Side-chain replacements in a nanobody against a thioredoxin-like fold

The target was a thioredoxin-like fold from Negativicutes.

Target sequence: MKPLTLEICEGTSCHLLGSQDLLEAVAALPPDQRERIELREVSCLKSCHQGPSVRINGTVLPDMTPGRLVAVIHDYLSER

Starting nanobody, numbered sequentially along the chain: EVQLVESGGGLVQPGGSLTLSCAASGFTVSRNYVAWYRQAPGKKRELVAGIFSSGGTNYMDSVKGRFTISRDNAKNSVYLQMNSLRAEDTAVYYCATLDRRGGRITFVWGQGTLVTVSS

A model of the two together, with the target as the first chain:
Amino acid sequence: MKPLTLEICEGTSCHLLGSQDLLEAVAALPPDQRERIELREVSCLKSCHQGPSVRINGTVLPDMTPGRLVAVIHDYLSER
Amino acid sequence: EVQLVESGGGLVQPGGSLTLSCAASGFTVSRNYVAWYRQAPGKKRELVAGIFSSGGTNYMDSVKGRFTISRDNAKNSVYLQMNSLRAEDTAVYYCATLDRRGGRITFVWGQGTLVTVSS
Repeated sequence: MKPLTLEICEGTSCHLLGSQDLLEAVAALPPDQRERIELREVSCLKSCHQGPSVRINGTVLPDMTPGRLVAVIHDYLSER
Repeated sequence: EVQLVESGGGLVQPGGSLTLSCAASGFTVSRNYVAWYRQAPGKKRELVAGIFSSGGTNYMDSVKGRFTISRDNAKNSVYLQMNSLRAEDTAVYYCATLDRRGGRITFVWGQGTLVTVSS
């Protein structure tokens, strides 16, 4: 089972758009999920239009919310 | 530097209550996620309760209705009120917050405080 690499944009624009909420949502995941995630912050992932961006195993997802991020994480971890 | 110091653990009978305290330094509890974890002998460390920077809270299912996490911004401290304690709550309890140094996000842990629930 390979860990999920998750990078959350912490640049000024993403911070103003709520990237802190994403970070805390990941931190609050059940330990069995959280331990499978390598969590990092990065200064910029390109454009953050209506919400902050994340990168999951190299794929950039824009306009994230805590709920969407948790759902995406569940899908990735369920595929094993 | 970020430090967390837990206190309030002890021996208590089933059905009893304890209040755990987590004194924080090097960051403000009002602007950071702080959580309580516990680890019983031979078991994995598990999340008990967390308080978000927003003030929202979450709890593991087995402690809902019995435990309450709170914070006191003036004392820069986080508390865990534990009521209706059971033998399965016996564990070392740790306070934790996020460490953001170097780009990789990990937890900073306190030293832990032992809670023993036994008749």

All structures and binding effects here are model predictions, not experimental findings.

The nanobody bearing S53N/R104N was predicted to stick to the target far worse than the starting design, which served as the first template. In CDR2, Ser53 had hydrogen-bonded to target Glu24 through both backbone and side chain, while Arg104 in CDR3 had formed a salt bridge with target Glu38. The mutant could not be placed reliably, and either replacement might have been responsible.

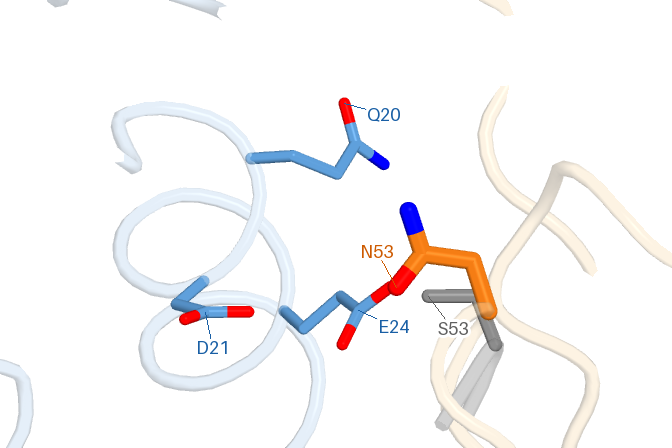
S53N near target Gln20, Asp21 and Glu24, with the old side chain gray, the new one orange and target residues blue. Dashes in these pictures mark polar contacts in a single prediction; a bond that most other predictions lack is treated as absent in the text.

With R31S/F52V, recognition of the target was expected to deteriorate sharply. Arg31 in CDR1 had only grazed target Gln20, whereas Phe52 in CDR2 had rested against Glu24 and Ala28 on a target helix. No dependable pose emerged, but trading that broad ring for a small valine seemed the likelier cause.

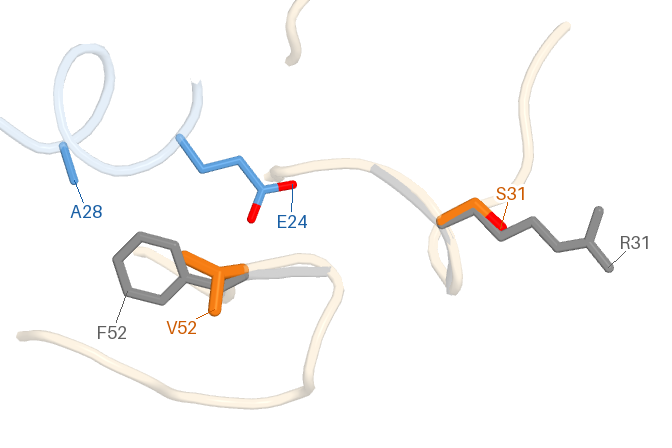
R31S/F52V overlaid on the template's pose, beside target Glu24 and Ala28.

The Y33R/R100K mutant's modelled grip was far looser than the template's. Tyr33 in CDR1 had covered target Glu24, Ala27 and Ala28, and Arg100 in CDR3 had hydrogen-bonded to target Gln20 while leaning on Leu23. The new arrangement was uncertain. Exposed alanines plausibly suited an aromatic ring better than a charged group, although neither replacement was tested alone.

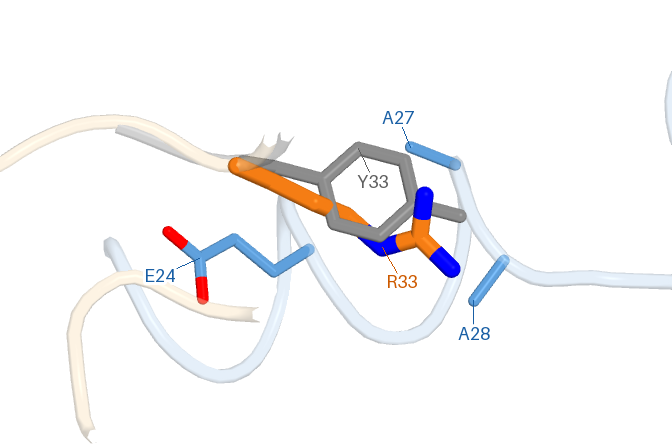
Y33R overlaid on the template's pose, beside target Glu24, Ala27 and Ala28.

For predicted binding, L98R was very harmful. Leu98 in CDR3 had nestled against target Leu23 and Ala27, and with arginine there the nanobody found no convincing position. This single replacement suggested that the nonpolar patch could not accommodate a longer side chain whose charge would be costly to bury.

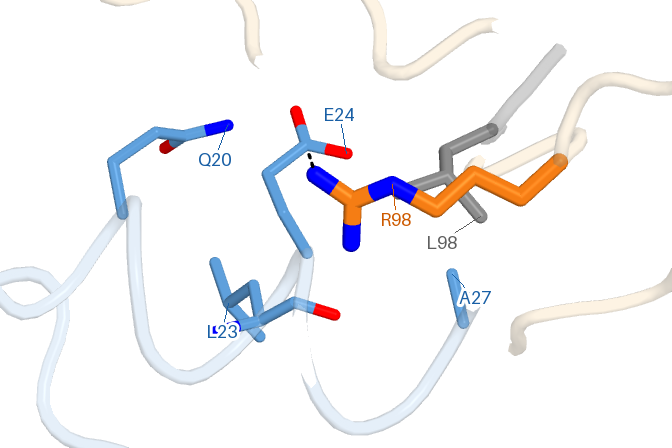
L98R with target Gln20, Leu23, Glu24 and Ala27.

The F52H/S53K change seemed to hurt computed binding badly. It replaced the nanobody's phenyl ring over target Glu24 and Ala28 with a smaller, more polar one, and removed the serine hydroxyl bonded to Glu24. Lysine might look like a natural partner for that glutamate, but no trustworthy complex supported such a pairing.

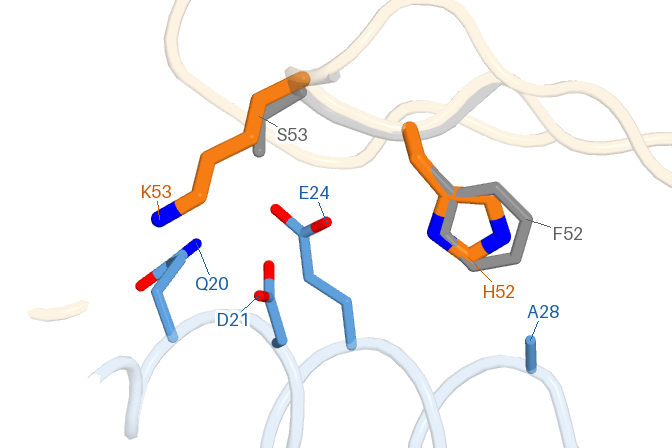
F52H/S53K overlaid on the template's pose, beside target Gln20, Asp21, Glu24 and Ala28.

Relative to the template, L98I/I105L made the nanobody a much poorer predicted binder. Its Leu98 had met target Leu23 and Ala27. Ile105, also in CDR3, had lain against target Leu23 and the strand from Leu39 to Glu41, with backbone hydrogen bonds to Arg34 and Leu39. The mutant's pose was unresolved. Since both replacements preserved size and hydrophobicity, branching probably mattered at one or both sites.

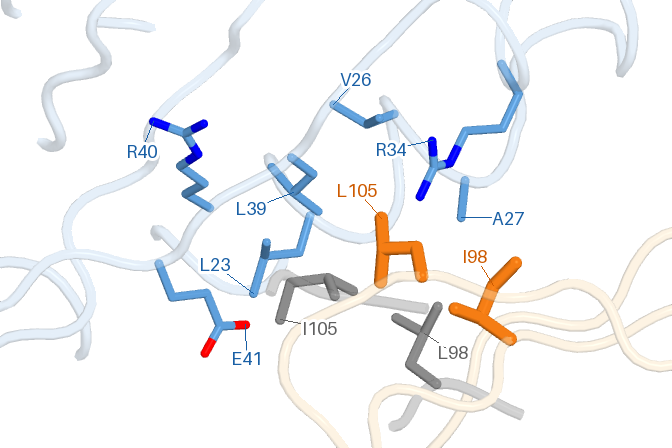
L98I/I105L with target Leu23, Ala27, Arg34 and Leu39 to Glu41.

The nanobody bearing F107H was predicted to stick better than the template. Phe107 in CDR3 had scarcely reached target Ala27, whereas histidine settled against it. The smaller, more polar ring may have fitted this spot more comfortably. This mutant became the template.

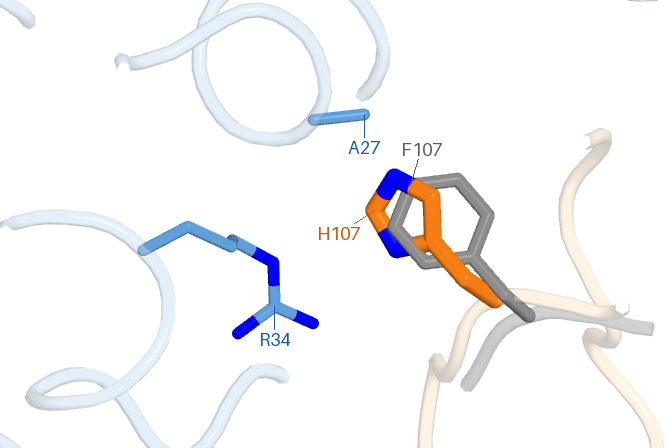
F107H with target Ala27 and Arg34.

With S53H/I105Y, recognition was expected to continue about unaltered, though in a different pose. The nanobody's His53 kept the hydrogen bonds to target Glu24 and pressed against both it and Gln20. Its Tyr105 gave up isoleucine's contacts, including those with the target strand, to hydrogen-bond with target Gln20 and touch Ala27. New helix contacts may have offset the loss. The template was retained.

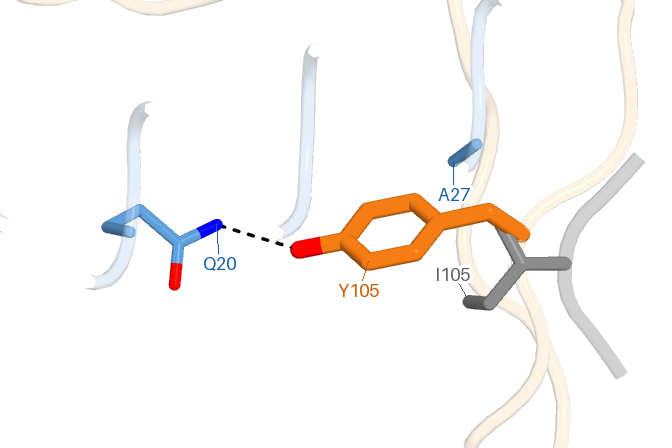
I105Y with target Gln20 and Ala27, the template overlaid on the mutant's pose.

The Y33K/S53N mutant's computed grip was much looser than before. It lacked both the Tyr33 ring that had covered target Glu24, Ala27 and Ala28 and the Ser53 hydroxyl bonded to Glu24, and it had no well-defined pose. As with arginine earlier, a positive charge at position 33 accompanied a large loss, but a second replacement again obscured the cause.

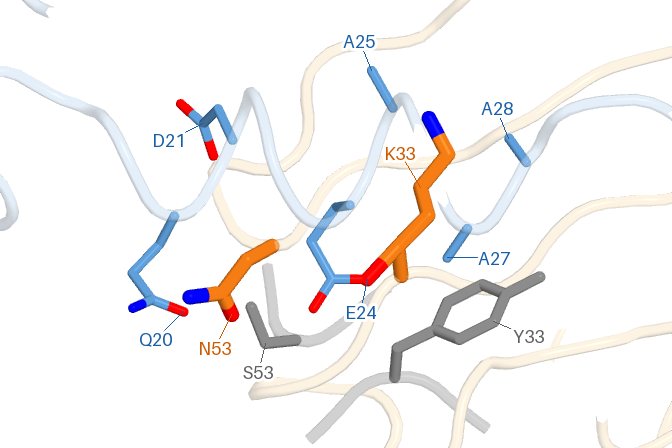
Y33K/S53N with target Gln20, Asp21, Glu24, Ala25, Ala27 and Ala28.

For modelled binding, F52K was severely harmful. The nanobody lost the ring lying over target Glu24 and Ala28 and could no longer be positioned with confidence. Together with the valine and histidine mutants, this isolated replacement suggested that a broad nonpolar face mattered more here than a charge complementary to the glutamate.

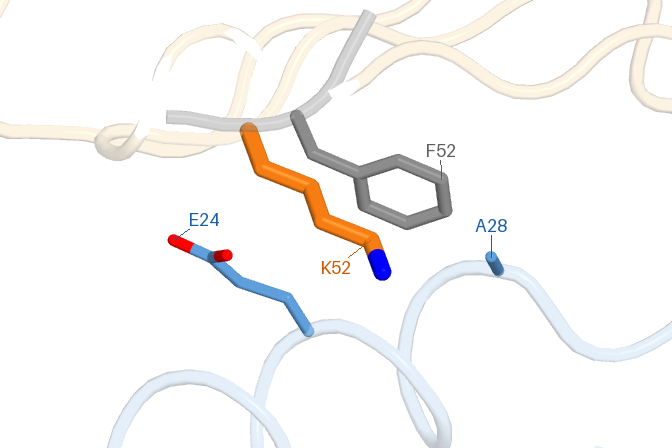
F52K with target Glu24 and Ala28.

The S54N/I105V change seemed to help in the predictions. Ser54 in CDR2 had made no lasting contact, and asparagine only brushed target Asp21. The nanobody's Val105 preserved isoleucine's contacts, including the backbone bonds to target Arg34 and Leu39. Valine, like isoleucine but unlike leucine, branches at the beta carbon and favors an extended backbone. That could explain its fit, though the contacts did not clearly explain the gain. Both replacements entered the template.

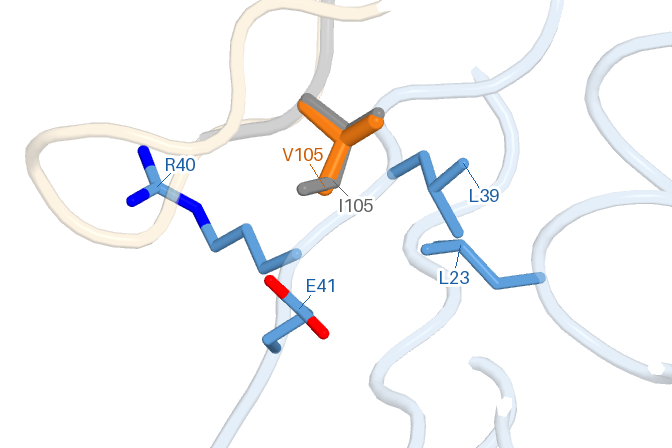
I105V with target Leu23, Leu39, Arg40 and Glu41.

Relative to this template, Y33K/R104F gave a far poorer predicted binder, with no reliable placement. By now the nanobody's Arg104 only skimmed target Glu38, Leu39 and Arg40, while its Tyr33 still lay across target Glu24, Ala27 and Ala28. Losing the tyrosine was therefore the stronger suspect, in keeping with the earlier mutants at that position.

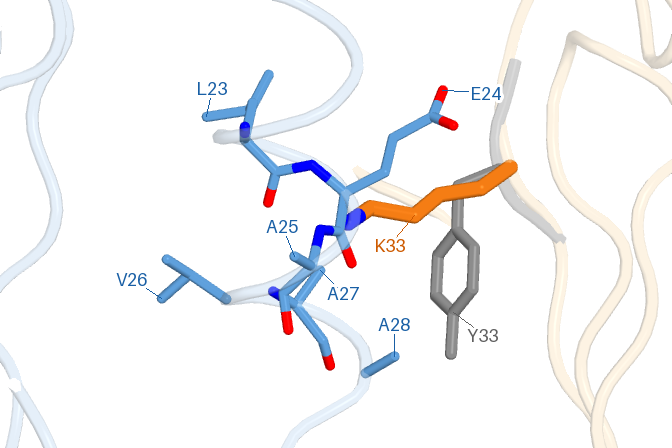
Y33K overlaid on the template's pose, beside target Leu23 to Ala28.

The nanobody bearing N58K/D99A was modelled as sticking better than the template. Asn58 in CDR2 had hardly touched target Ala28, but the longer lysine reached its backbone to donate a hydrogen bond. Position 99 in CDR3 had no steady contact before or after, so any contribution was probably indirect. Elsewhere, the nanobody's Arg100 left target Gln20 and Leu23, and its Val105 left target Arg40. Despite these losses, both replacements were carried forward.

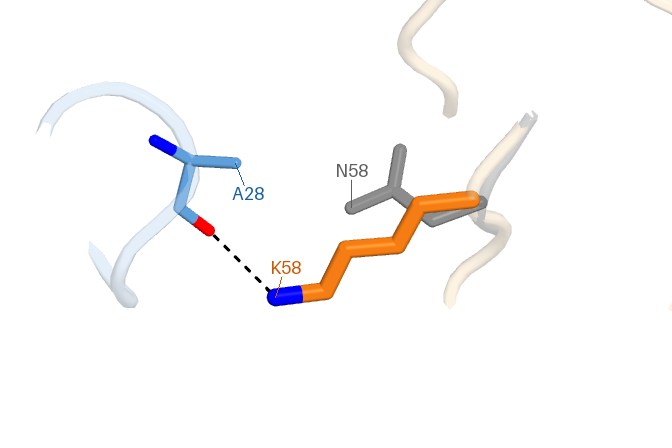
N58K with target Ala28.

With S53D/N54R, recognition was expected to deteriorate greatly. The nanobody's Ser53 had hydrogen-bonded to target Glu24, and its Asn54 had lightly touched target Asp21. No credible pose remained. Aspartate may have repelled Glu24 while removing a hydrogen-bond donor, although the bulky arginine could also have interfered.

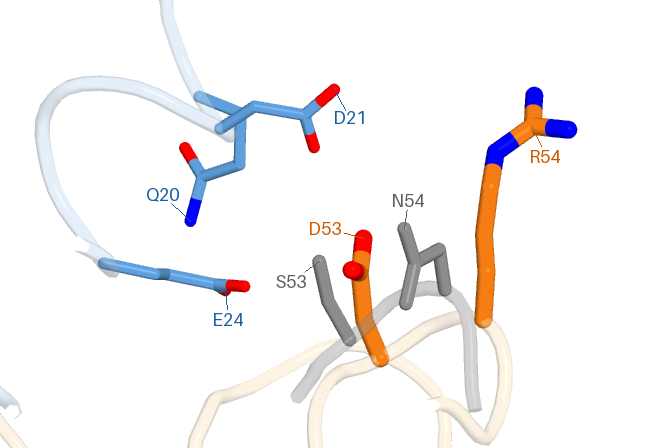
S53D/N54R overlaid on the template's pose, beside target Gln20, Asp21 and Glu24.

The K58N/G102P mutant's predicted grip was far looser than the template's. Restoring Asn58 removed the hydrogen bond to target Ala28. In CDR3, Pro102 lost glycine's backbone bond to target Arg40, and neighboring Gly103 lost its backbone pairing with target Glu41. The nanobody's Arg100 regained its bond to target Gln20, evidently without compensating. Rigid proline may have distorted the loop, but its effect could not be separated from the reversion.

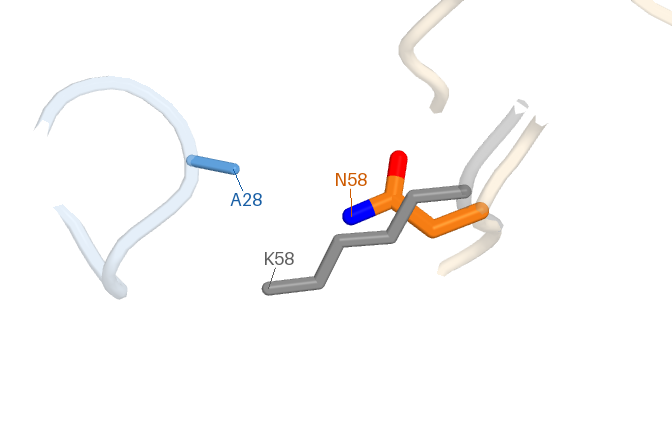
K58N with target Ala28.

For computed binding, G102D/R104H was essentially inconsequential. The nanobody's Asp102 lost the backbone bond to target Arg40, keeping only a glancing contact. Its His104 stayed against target Glu38, as arginine had, and also met and hydrogen-bonded to Arg40. The changes may have cancelled out, and neither was kept.

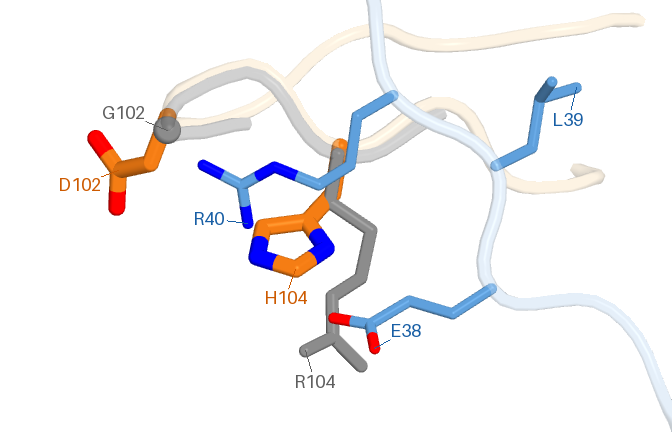
G102D/R104H with target Glu38, Leu39 and Arg40.

The L98F/H107I change seemed to hurt modelled binding severely, leaving the pose undetermined. The nanobody's Leu98 had fitted against target Leu23 and Ala27. In this template, His107 lay against target Ala27 and Arg34 and also hydrogen-bonded to the Ala27 backbone. An isoleucine side chain could not supply that bond, and phenylalanine may have crowded the nonpolar patch.

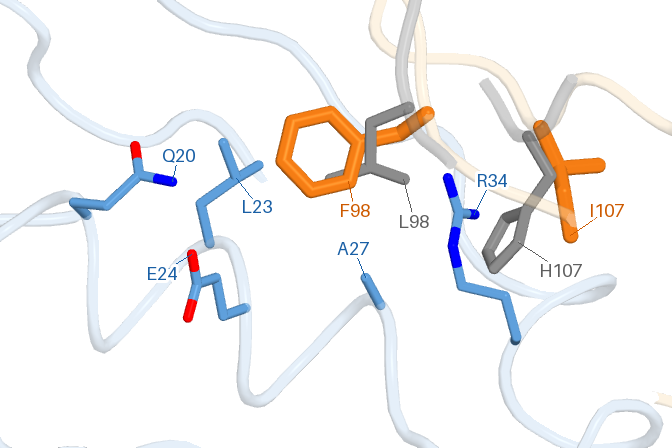
L98F/H107I with target Gln20, Leu23, Glu24, Ala27 and Arg34.

The best design overall carried S54N/N58K/D99A/I105V/F107H. It was predicted to bind far better than the starting nanobody, with moderate confidence in the modelled interface.

Final sequence: EVQLVESGGGLVQPGGSLTLSCAASGFTVSRNYVAWYRQAPGKKRELVAGIFSNGGTKYMDSVKGRFTISRDNAKNSVYLQMNSLRAEDTAVYYCATLARRGGRVTHVWGQGTLVTVSS

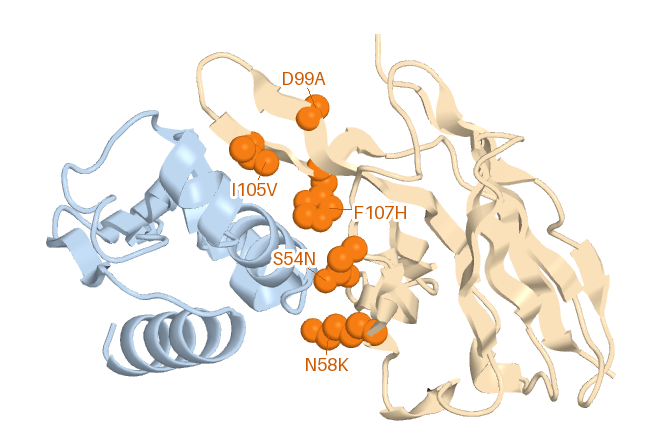
The whole final complex, with the target pale blue, the nanobody pale orange and side chains differing from the start as orange spheres.

On the target's helical face, the predictions favored nonpolar cover supported by hydrogen bonds. The nanobody's aromatic Tyr33 and Phe52 covered target Glu24 and Ala28, its Leu98 fitted target Leu23 and Ala27, and its Ser53 offered an uncharged donor to target Glu24. Lys58, His107 and framework Tyr37 of the nanobody bonded to the target backbone at Ala27 or Ala28. Of the retained replacements, only F107H showed a predicted benefit on its own.

Along the target's strand, they favored a beta-branched aliphatic residue at nanobody position 105 and a loop that let Gly103 and Val105 pair with the backbones of target Glu41 and Leu39. They argued most directly against lysine at nanobody position 52 and arginine at 98. With less certainty, because these came in pairs, they also discouraged a positive charge at 33, aspartate, asparagine or lysine at 53, a reshaped or enlarged side chain at 98, and proline at 102.